The binder covers a mostly helical, arginine-rich surface of a sigma factor from an unclassified Micromonospora, along with parts of the nearby loops. The target sequence may be just one domain of the protein, and the binder is a 222-residue antibody Fv.

Target sequence: MTYEEFADMRLAPLLRYAVMLTGDPHQAQDLVQEAMVRVQLNWRRVARADSPERYVRRMLTNLAQWVAQHPGQVNPVR

Starting design: VH: EVKLEESGGGLVQPGGSMKLSCAASGFPFLIAPMDWVRQSPEKGLEWVAEIFIIDDEVAIHYAESVKGRFTVSRDDSKSSVYLQMNSLRAEDTGIYYCSGISNLYWGQGTLVTVSA VL: QVVLTQSPGIMSASPGEKVTITCSASSSVSPIYWFQQKPGTSPKLWIYSTSNLVSGVPARFRGSGSGTSYSLTISRMEAEDAATYYCQQQGSDTITFGGGTKLEIK

All structures and binding effects described here are computed, and none is measured. Numbering runs sequentially along each chain and follows no antibody scheme. Binder residues are marked VH or VL, and unmarked residues belong to the target. Each design is made from and compared with the baseline, the best design up to that point.

## Design 1: VH 52 and 54

In CDR-H2, VH Phe52 goes to Tyr and VH Ile54 to Pro. The phenylalanine packs against Arg45, and the isoleucine against Ala49 and Tyr55. The design ranks better and becomes the baseline.

Both new residues keep those partners. Elsewhere, VH Ser102 gains a backbone hydrogen bond to Asn42 and VL Leu45 reaches Leu41, while contacts with Arg38, Gln40 and Arg44 drop out. Tyrosine retains a flat ring for the arginine to lie on, and proline may stiffen the loop, but their contributions cannot be separated.

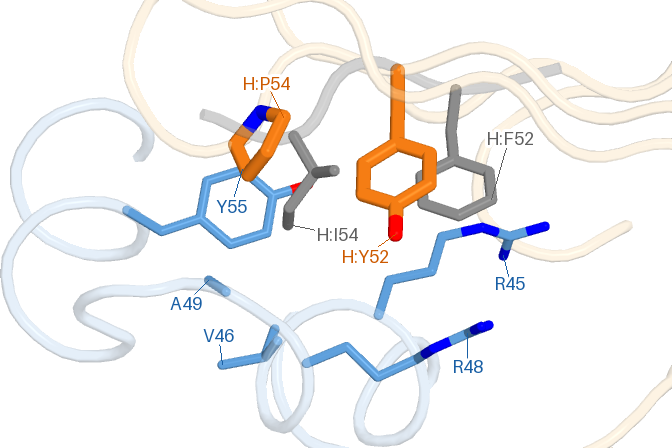
VH Phe52 to Tyr and VH Ile54 to Pro near Arg45, Ala49 and Tyr55, with old side chains gray, new ones orange and target residues blue. Dashes in these pictures mark polar contacts in a single prediction; some don't hold up in repeat predictions, and the text doesn't count them.

## Design 2: VH 28

The edit is VH Pro28 to Gln, in CDR-H1, where the proline rests on Trp66. Predicted binding is weaker.

Glutamine touches more of the target, reaching Asn62 and Leu63 as well as Trp66, but VH Leu104 and VL Leu45 both lose Leu41. A compact, rigid ring probably suits this hydrophobic spot better than a flexible polar chain.

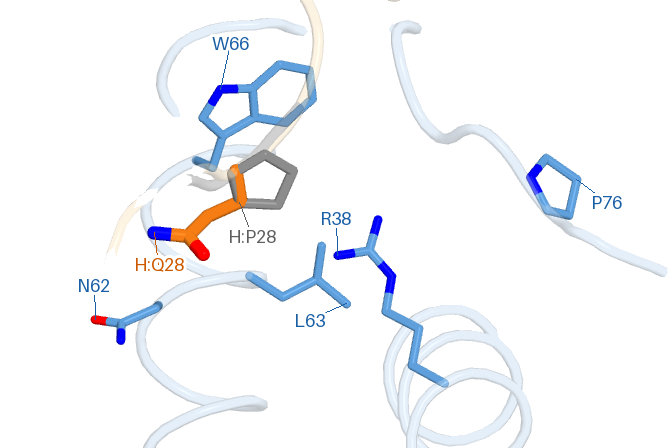
VH Pro28 to Gln, with Asn62, Leu63 and Trp66.

## Design 3: VH 101

VH Ile101 to Thr changes a CDR-H3 residue that only grazes Arg38, Leu41 and Asn42. This design outperforms the baseline in silico and replaces it.

Threonine makes only slight contact with Leu41 and Asn42. VL Gln90 gains packing on Arg44, and VH Ile31 loses it on Arg58. The contacts offer no clear explanation, though a smaller, more polar residue may sit more easily at this partly polar site.

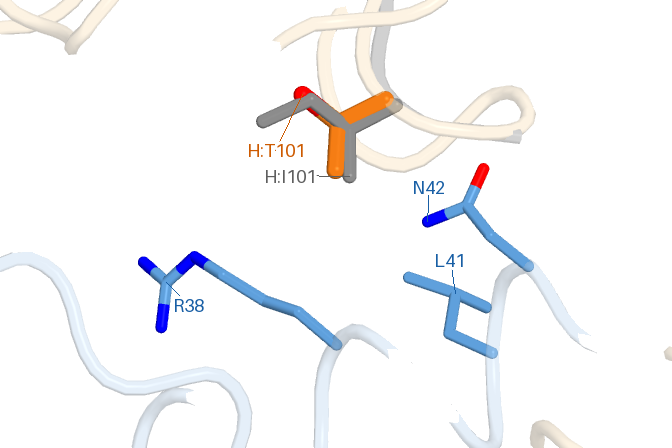
VH Ile101 to Thr, with Arg38, Leu41 and Asn42.

## Design 4: VH 52 and 53

Two CDR-H2 neighbors change, VH Tyr52 to Asp and VH Ile53 to Ala. The tyrosine lies against Arg45, and the isoleucine has a backbone hydrogen bond to Arg58. The design ranks about the same, and the baseline stays.

Aspartate still packs on Arg45 and adds a hydrogen bond to Tyr55. Alanine only brushes Tyr55, without the Arg58 bond, and VH Pro54 loses its packing on Tyr55. Gains and losses may cancel, and in this pairing VH 52 does not need a ring.

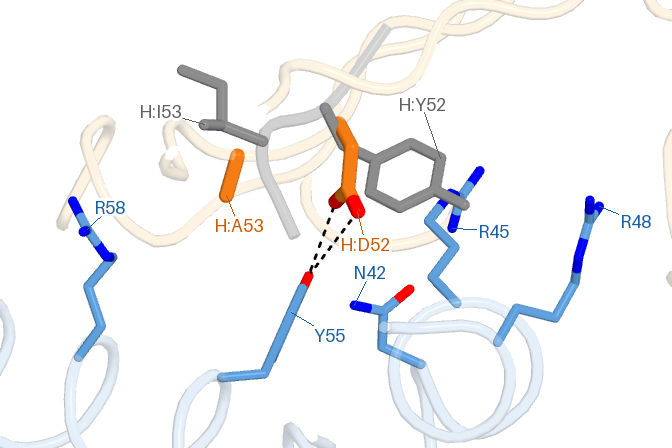
VH Tyr52 to Asp and VH Ile53 to Ala, with Arg45, Tyr55 and Arg58.

## Design 5: VL 33 and 48

The edits are VL Tyr33 to Phe in CDR-L1 and VL Tyr48 to Lys in the framework. VL Tyr33 packs on Leu41 and hydrogen-bonds to its backbone, while VL Tyr48 covers Val37, Leu41 and Val77. Predicted affinity decreases sharply.

The binder has no reliable modelled placement, so new contacts cannot be read. Phenylalanine lacks the hydroxyl for the hydrogen bond, and lysine brings a charge to a hydrophobic patch. Either could be responsible.

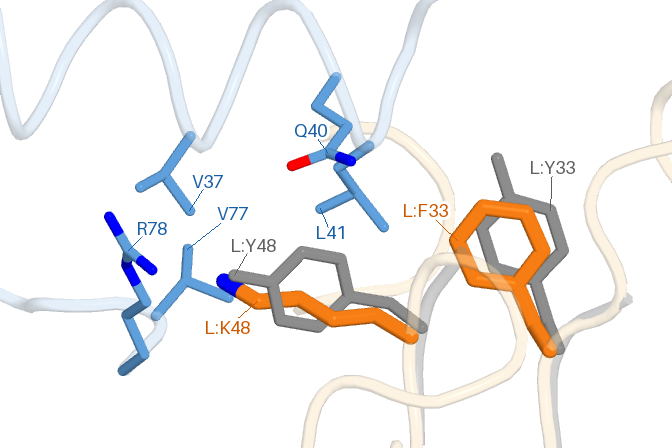
VL Tyr33 to Phe and VL Tyr48 to Lys, laid onto the baseline's pose near Val37, Leu41 and Val77.

## Design 6: VH 27

VH Phe27 to Ser alters a CDR-H1 residue in marginal contact with Trp66 and Asn75. The design ranks worse.

Serine skims Arg38 and Trp66. Two hydrogen bonds disappear, from the VH Gly26 backbone to Asn75 and from VL Ser49 to the Gln40 backbone. Since the phenylalanine hardly touches the target, its likelier role is to support the shape of its own loop.

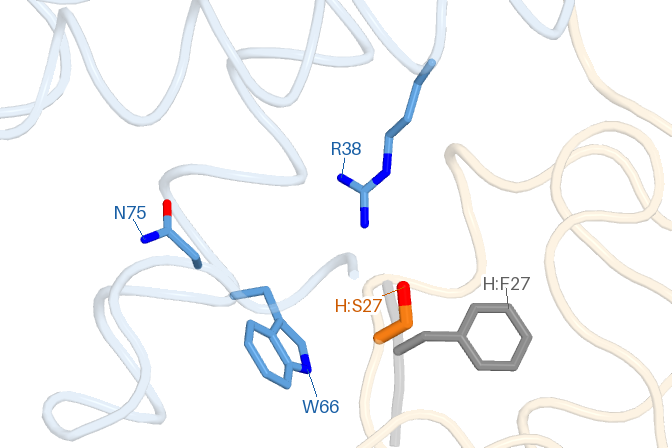
VH Phe27 to Ser, with Arg38, Trp66 and Asn75.

## Design 7: VH 50 and 53

This design combines VH Glu50 to Arg with VH Ile53 to His, both in CDR-H2. The glutamate forms salt bridges with Arg44, Arg45 and Arg48, and the isoleucine has its backbone bond to Arg58. It underperforms in silico by a wide margin.

The new arginine hydrogen-bonds to Asn42, and the histidine packs on Arg58 and bonds to Asn62. The glutamate's salt bridges are gone, as is the one from VH Asp35 to Arg45, although VH Asp56 picks up Arg45. Reversing a charge that faces an arginine cluster is the likely cause, but the histidine may contribute.

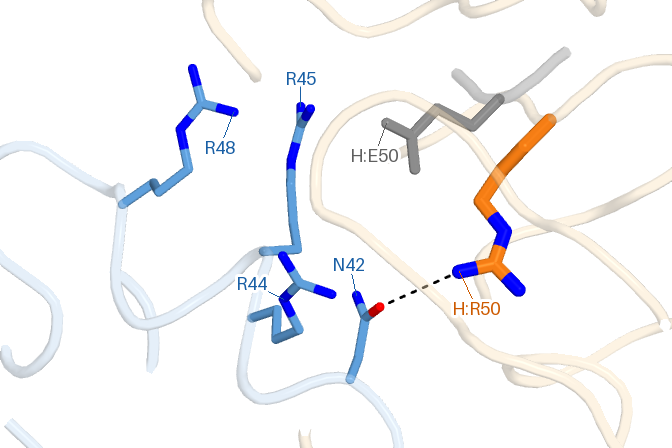
VH Glu50 to Arg, with Asn42, Arg44, Arg45 and Arg48.

## Design 8: VH 54 and VL 92

VH Pro54 to Ile restores the starting residue, and VL Ser92 to Arg changes CDR-L3. The proline packs on Tyr55, and the serine lightly touches Arg44 and Arg48. Predicted binding is essentially unchanged, and neither edit is kept.

Isoleucine spreads over Arg48, Ala49 and Tyr55. The new arginine makes backbone hydrogen bonds to Arg44 and Arg48 but puts its positive charge close to Arg48. Repulsion may offset the added contacts, or both positions may simply be tolerant.

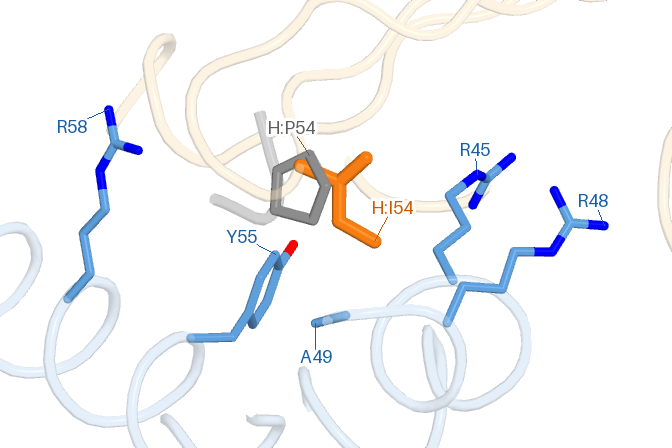
VH Pro54 to Ile, with Arg48, Ala49 and Tyr55.

## Design 9: VL 92 and 95

CDR-L3 takes two edits, VL Ser92 to Glu and VL Ile95 to Asp. The serine sits at the fringe of Arg44 and Arg48, and the isoleucine packs against Arg44. The design ranks far worse.

The modelled complex is too uncertain to show contacts. Acids might seem natural partners for these arginines, but an arginine side chain also has a nonpolar stretch to pack against. Losing that packing, or crowding negative charge into the loop, may explain the result.

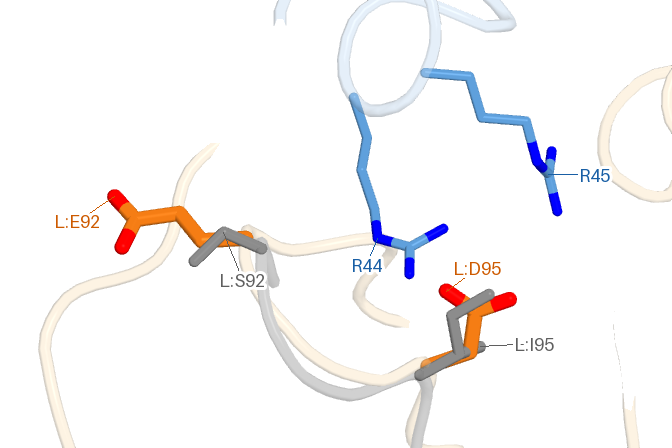
VL Ser92 to Glu and VL Ile95 to Asp, laid onto the baseline's pose beside Arg44 and Arg45.

## Design 10: VH 27 and VL 48

Here VH Phe27 goes to Leu and VL Tyr48 to Asp. The phenylalanine is at the edge of Trp66 and Asn75, and the tyrosine lies across Val37, Leu41 and Val77. Predicted binding is much weaker.

No dependable binding arrangement emerges. As in design 5, a charge replaces VL Tyr48, which suggests that this patch needs an uncharged partner. Both designs carry a second edit, however, and design 6 shows that VH 27 is itself sensitive.

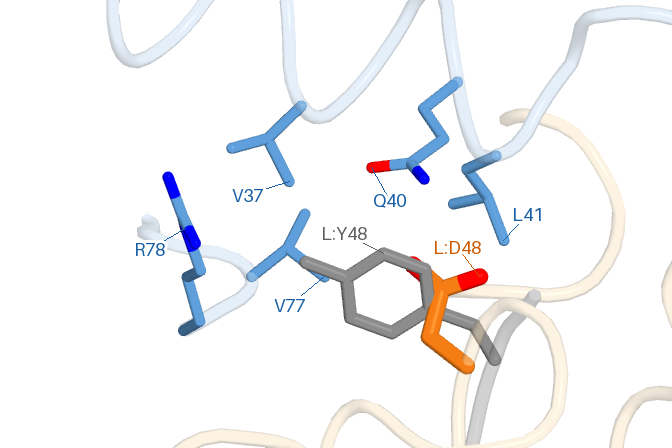
VL Tyr48 to Asp, laid onto the baseline's pose near Val37, Leu41 and Val77.

## Design 11: VH 101

The edit is VH Thr101 to Tyr, at a CDR-H3 position in light contact with Leu41 and Asn42. Predicted affinity decreases.

Tyrosine packs on Arg38, and VH Tyr105 gains a hydrogen bond to the same residue. However, VH Ser102 loses its packing on Asn42, VL Ser49 its bond to Gln40, and VL Gln90 its packing on Arg44. Threonine ranks above both isoleucine and tyrosine, so a small side chain here probably lets the surrounding residues settle better.

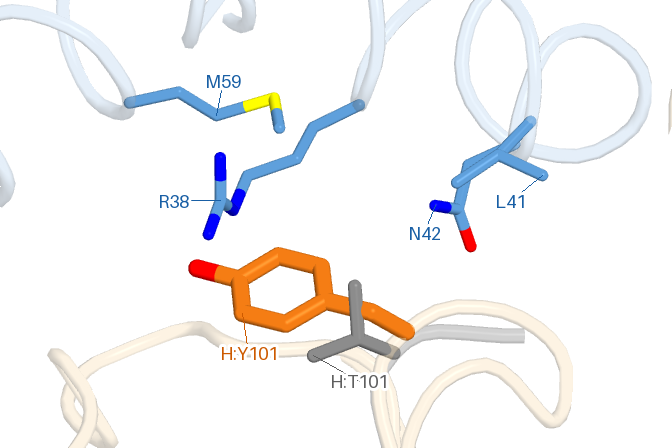
VH Thr101 to Tyr, with Arg38, Leu41 and Asn42.

## Design 12: VH 33

VH Pro33 to Lys replaces a CDR-H1 residue that packs on Asn42 and Arg45. The design ranks far below the baseline.

Its position on the target cannot be predicted with confidence. A long, positive side chain probably crowds this site and repels Arg45, and the loop may also depend on proline's rigidity.

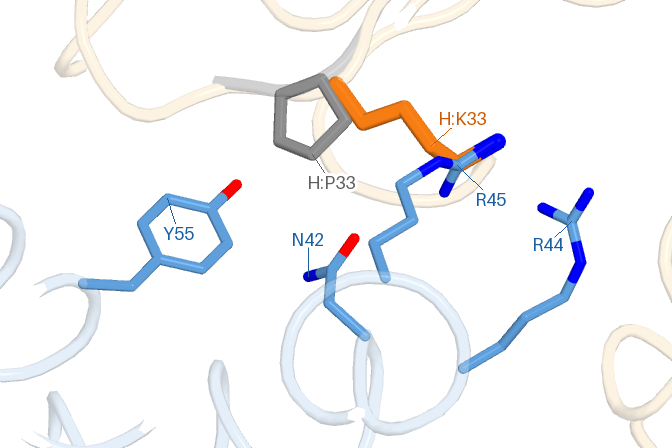
VH Pro33 to Lys, laid onto the baseline's pose near Asn42, Arg44 and Arg45.

## Design 13: VL 93

In CDR-L3, VL Asp93 goes to Gln. The aspartate makes only glancing contact with Arg48. Predicted affinity increases, and this design becomes the baseline.

The glutamine's backbone hydrogen-bonds to Arg44, and VH His61 gains a hydrogen bond to Arg48. VH Ser102 trades its bond to the Leu41 backbone and its packing on Asn42 for a bond to Asn42. The aspartate has no salt bridge to lose, and a neutral residue may let the loop present its backbone to Arg44 more favorably.

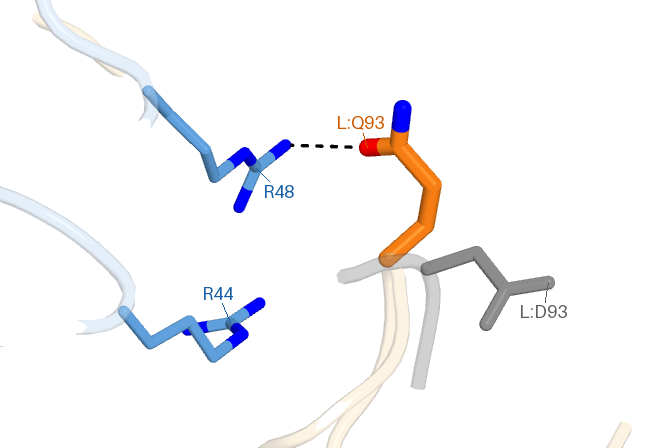
VL Asp93 to Gln, with Arg44 and Arg48.

## Design 14: VL 29

VL Val29 to Asp changes a CDR-L1 residue with no lasting target contact. The design underperforms badly in silico.

Aspartate makes no steady contact either, yet the interface shifts. VH gains contacts with Leu63 and Arg58, but VH His61 loses Arg48, VL Tyr48 loses Val37, and VL Gln90 loses Arg44. This position often points inward to anchor the loop, so a charge may disturb the binder's own structure.

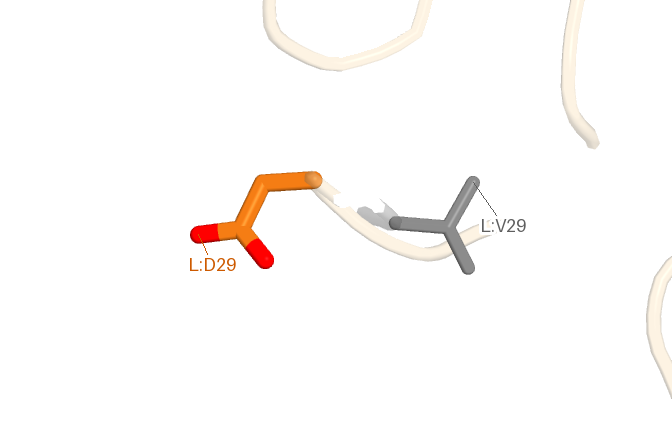
VL Val29 to Asp, with no target residue close enough to draw.

## Design 15: VL 91

The edit is VL Gly91 to Ser, in CDR-L3, where the baseline's glycine makes no persistent target contact. The design ranks level with the baseline and is not carried forward.

Serine likewise has no stable partner on the target. VH Asp55 gains a salt bridge to Arg54 and VL Ser49 a hydrogen bond to Gln40, while VL Tyr33 loses its bond to the Leu41 backbone. The position seems to have room for a small side chain.

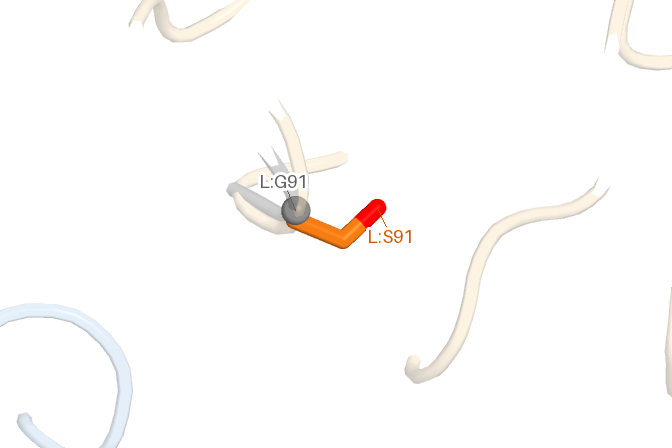
VL Gly91 to Ser, with no target residue near enough to show.

## Design 16: VH 27 and VL 94

VH Phe27 to Tyr in CDR-H1 is paired with VL Thr94 to Pro in CDR-L3. The phenylalanine just reaches Trp66, and the threonine just reaches Arg44. Predicted binding is far weaker.

Tyrosine keeps the faint Trp66 contact, and proline has no steady one. CDR-H2 gains contacts with Ala49 and Asp50, but VH Ser102 loses its hydrogen bonds to Asn42 and Arg45. Proline may distort the loop that holds Arg44, or the added hydroxyl may fit poorly in CDR-H1. The contacts do not settle which.

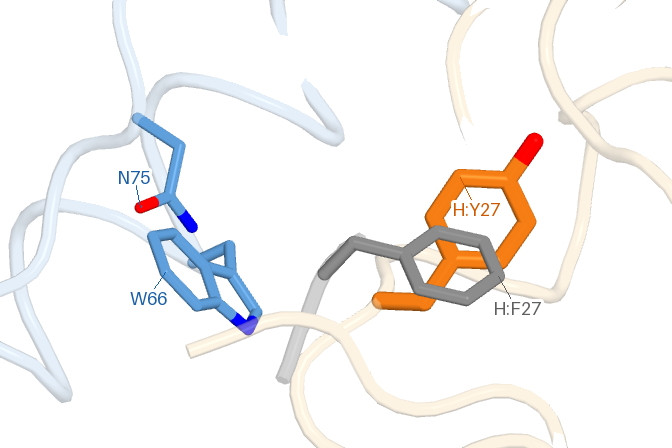
VH Phe27 to Tyr, with Trp66 and Asn75.

## What the target wants from a binder

The best design overall is design 13, which carries VH Phe52 to Tyr, VH Ile54 to Pro, VH Ile101 to Thr and VL Asp93 to Gln. It ranks far better than the start, and its interface is predicted with confidence.

Final design: VH: EVKLEESGGGLVQPGGSMKLSCAASGFPFLIAPMDWVRQSPEKGLEWVAEIYIPDDEVAIHYAESVKGRFTVSRDDSKSSVYLQMNSLRAEDTGIYYCSGTSNLYWGQGTLVTVSA VL: QVVLTQSPGIMSASPGEKVTITCSASSSVSPIYWFQQKPGTSPKLWIYSTSNLVSGVPARFRGSGSGTSYSLTISRMEAEDAATYYCQQQGSQTITFGGGTKLEIK

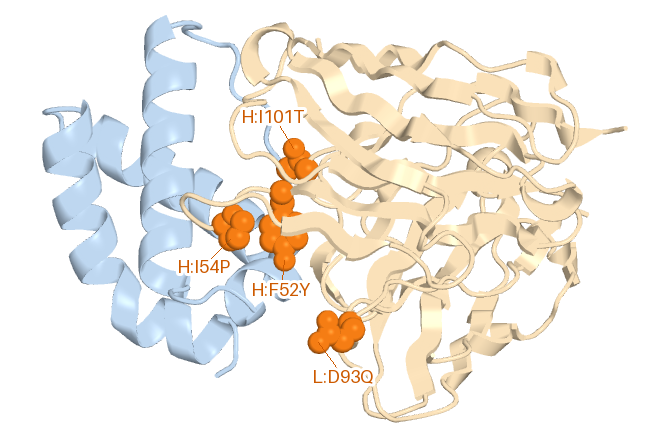
The whole final complex, with the target pale blue, the binder pale orange and side chains that differ from the start as orange spheres.

At the cluster of Arg44, Arg45 and Arg48, the predictions favor well-placed acids surrounded by neutral residues. VH Glu50 forms salt bridges with the cluster, and VH Asp35 with Arg45. VH Pro33 and VH Tyr52 pack on Arg45, while VL Gln90 and VL Ile95 pack on Arg44. The backbones of VL Ser92 and VL Gln93 supply hydrogen bonds to Arg44.

On the hydrophobic patch of Val37, Leu41 and Val77, they favor aromatic and aliphatic cover from VL Tyr33, VL Tyr48, VL Leu45 and VH Leu104. Nearby, VH 101 does best as a small threonine, next to the hydrogen-bonding VH Ser102. Compact nonpolar residues hold the remaining surface, with VH Pro28 on Trp66, VH Ile31 on Arg58, Met59 and Asn62, and VH Pro54 on Tyr55.

The predictions argue against positive charge at VH 33 or VH 50, either charge at VL 48, extra acids in CDR-L3 and proline at VL 94, although most of these are seen only in paired edits. They also favor keeping VH Phe27 and VL Val29, which have little or no target contact but probably hold their loops in shape.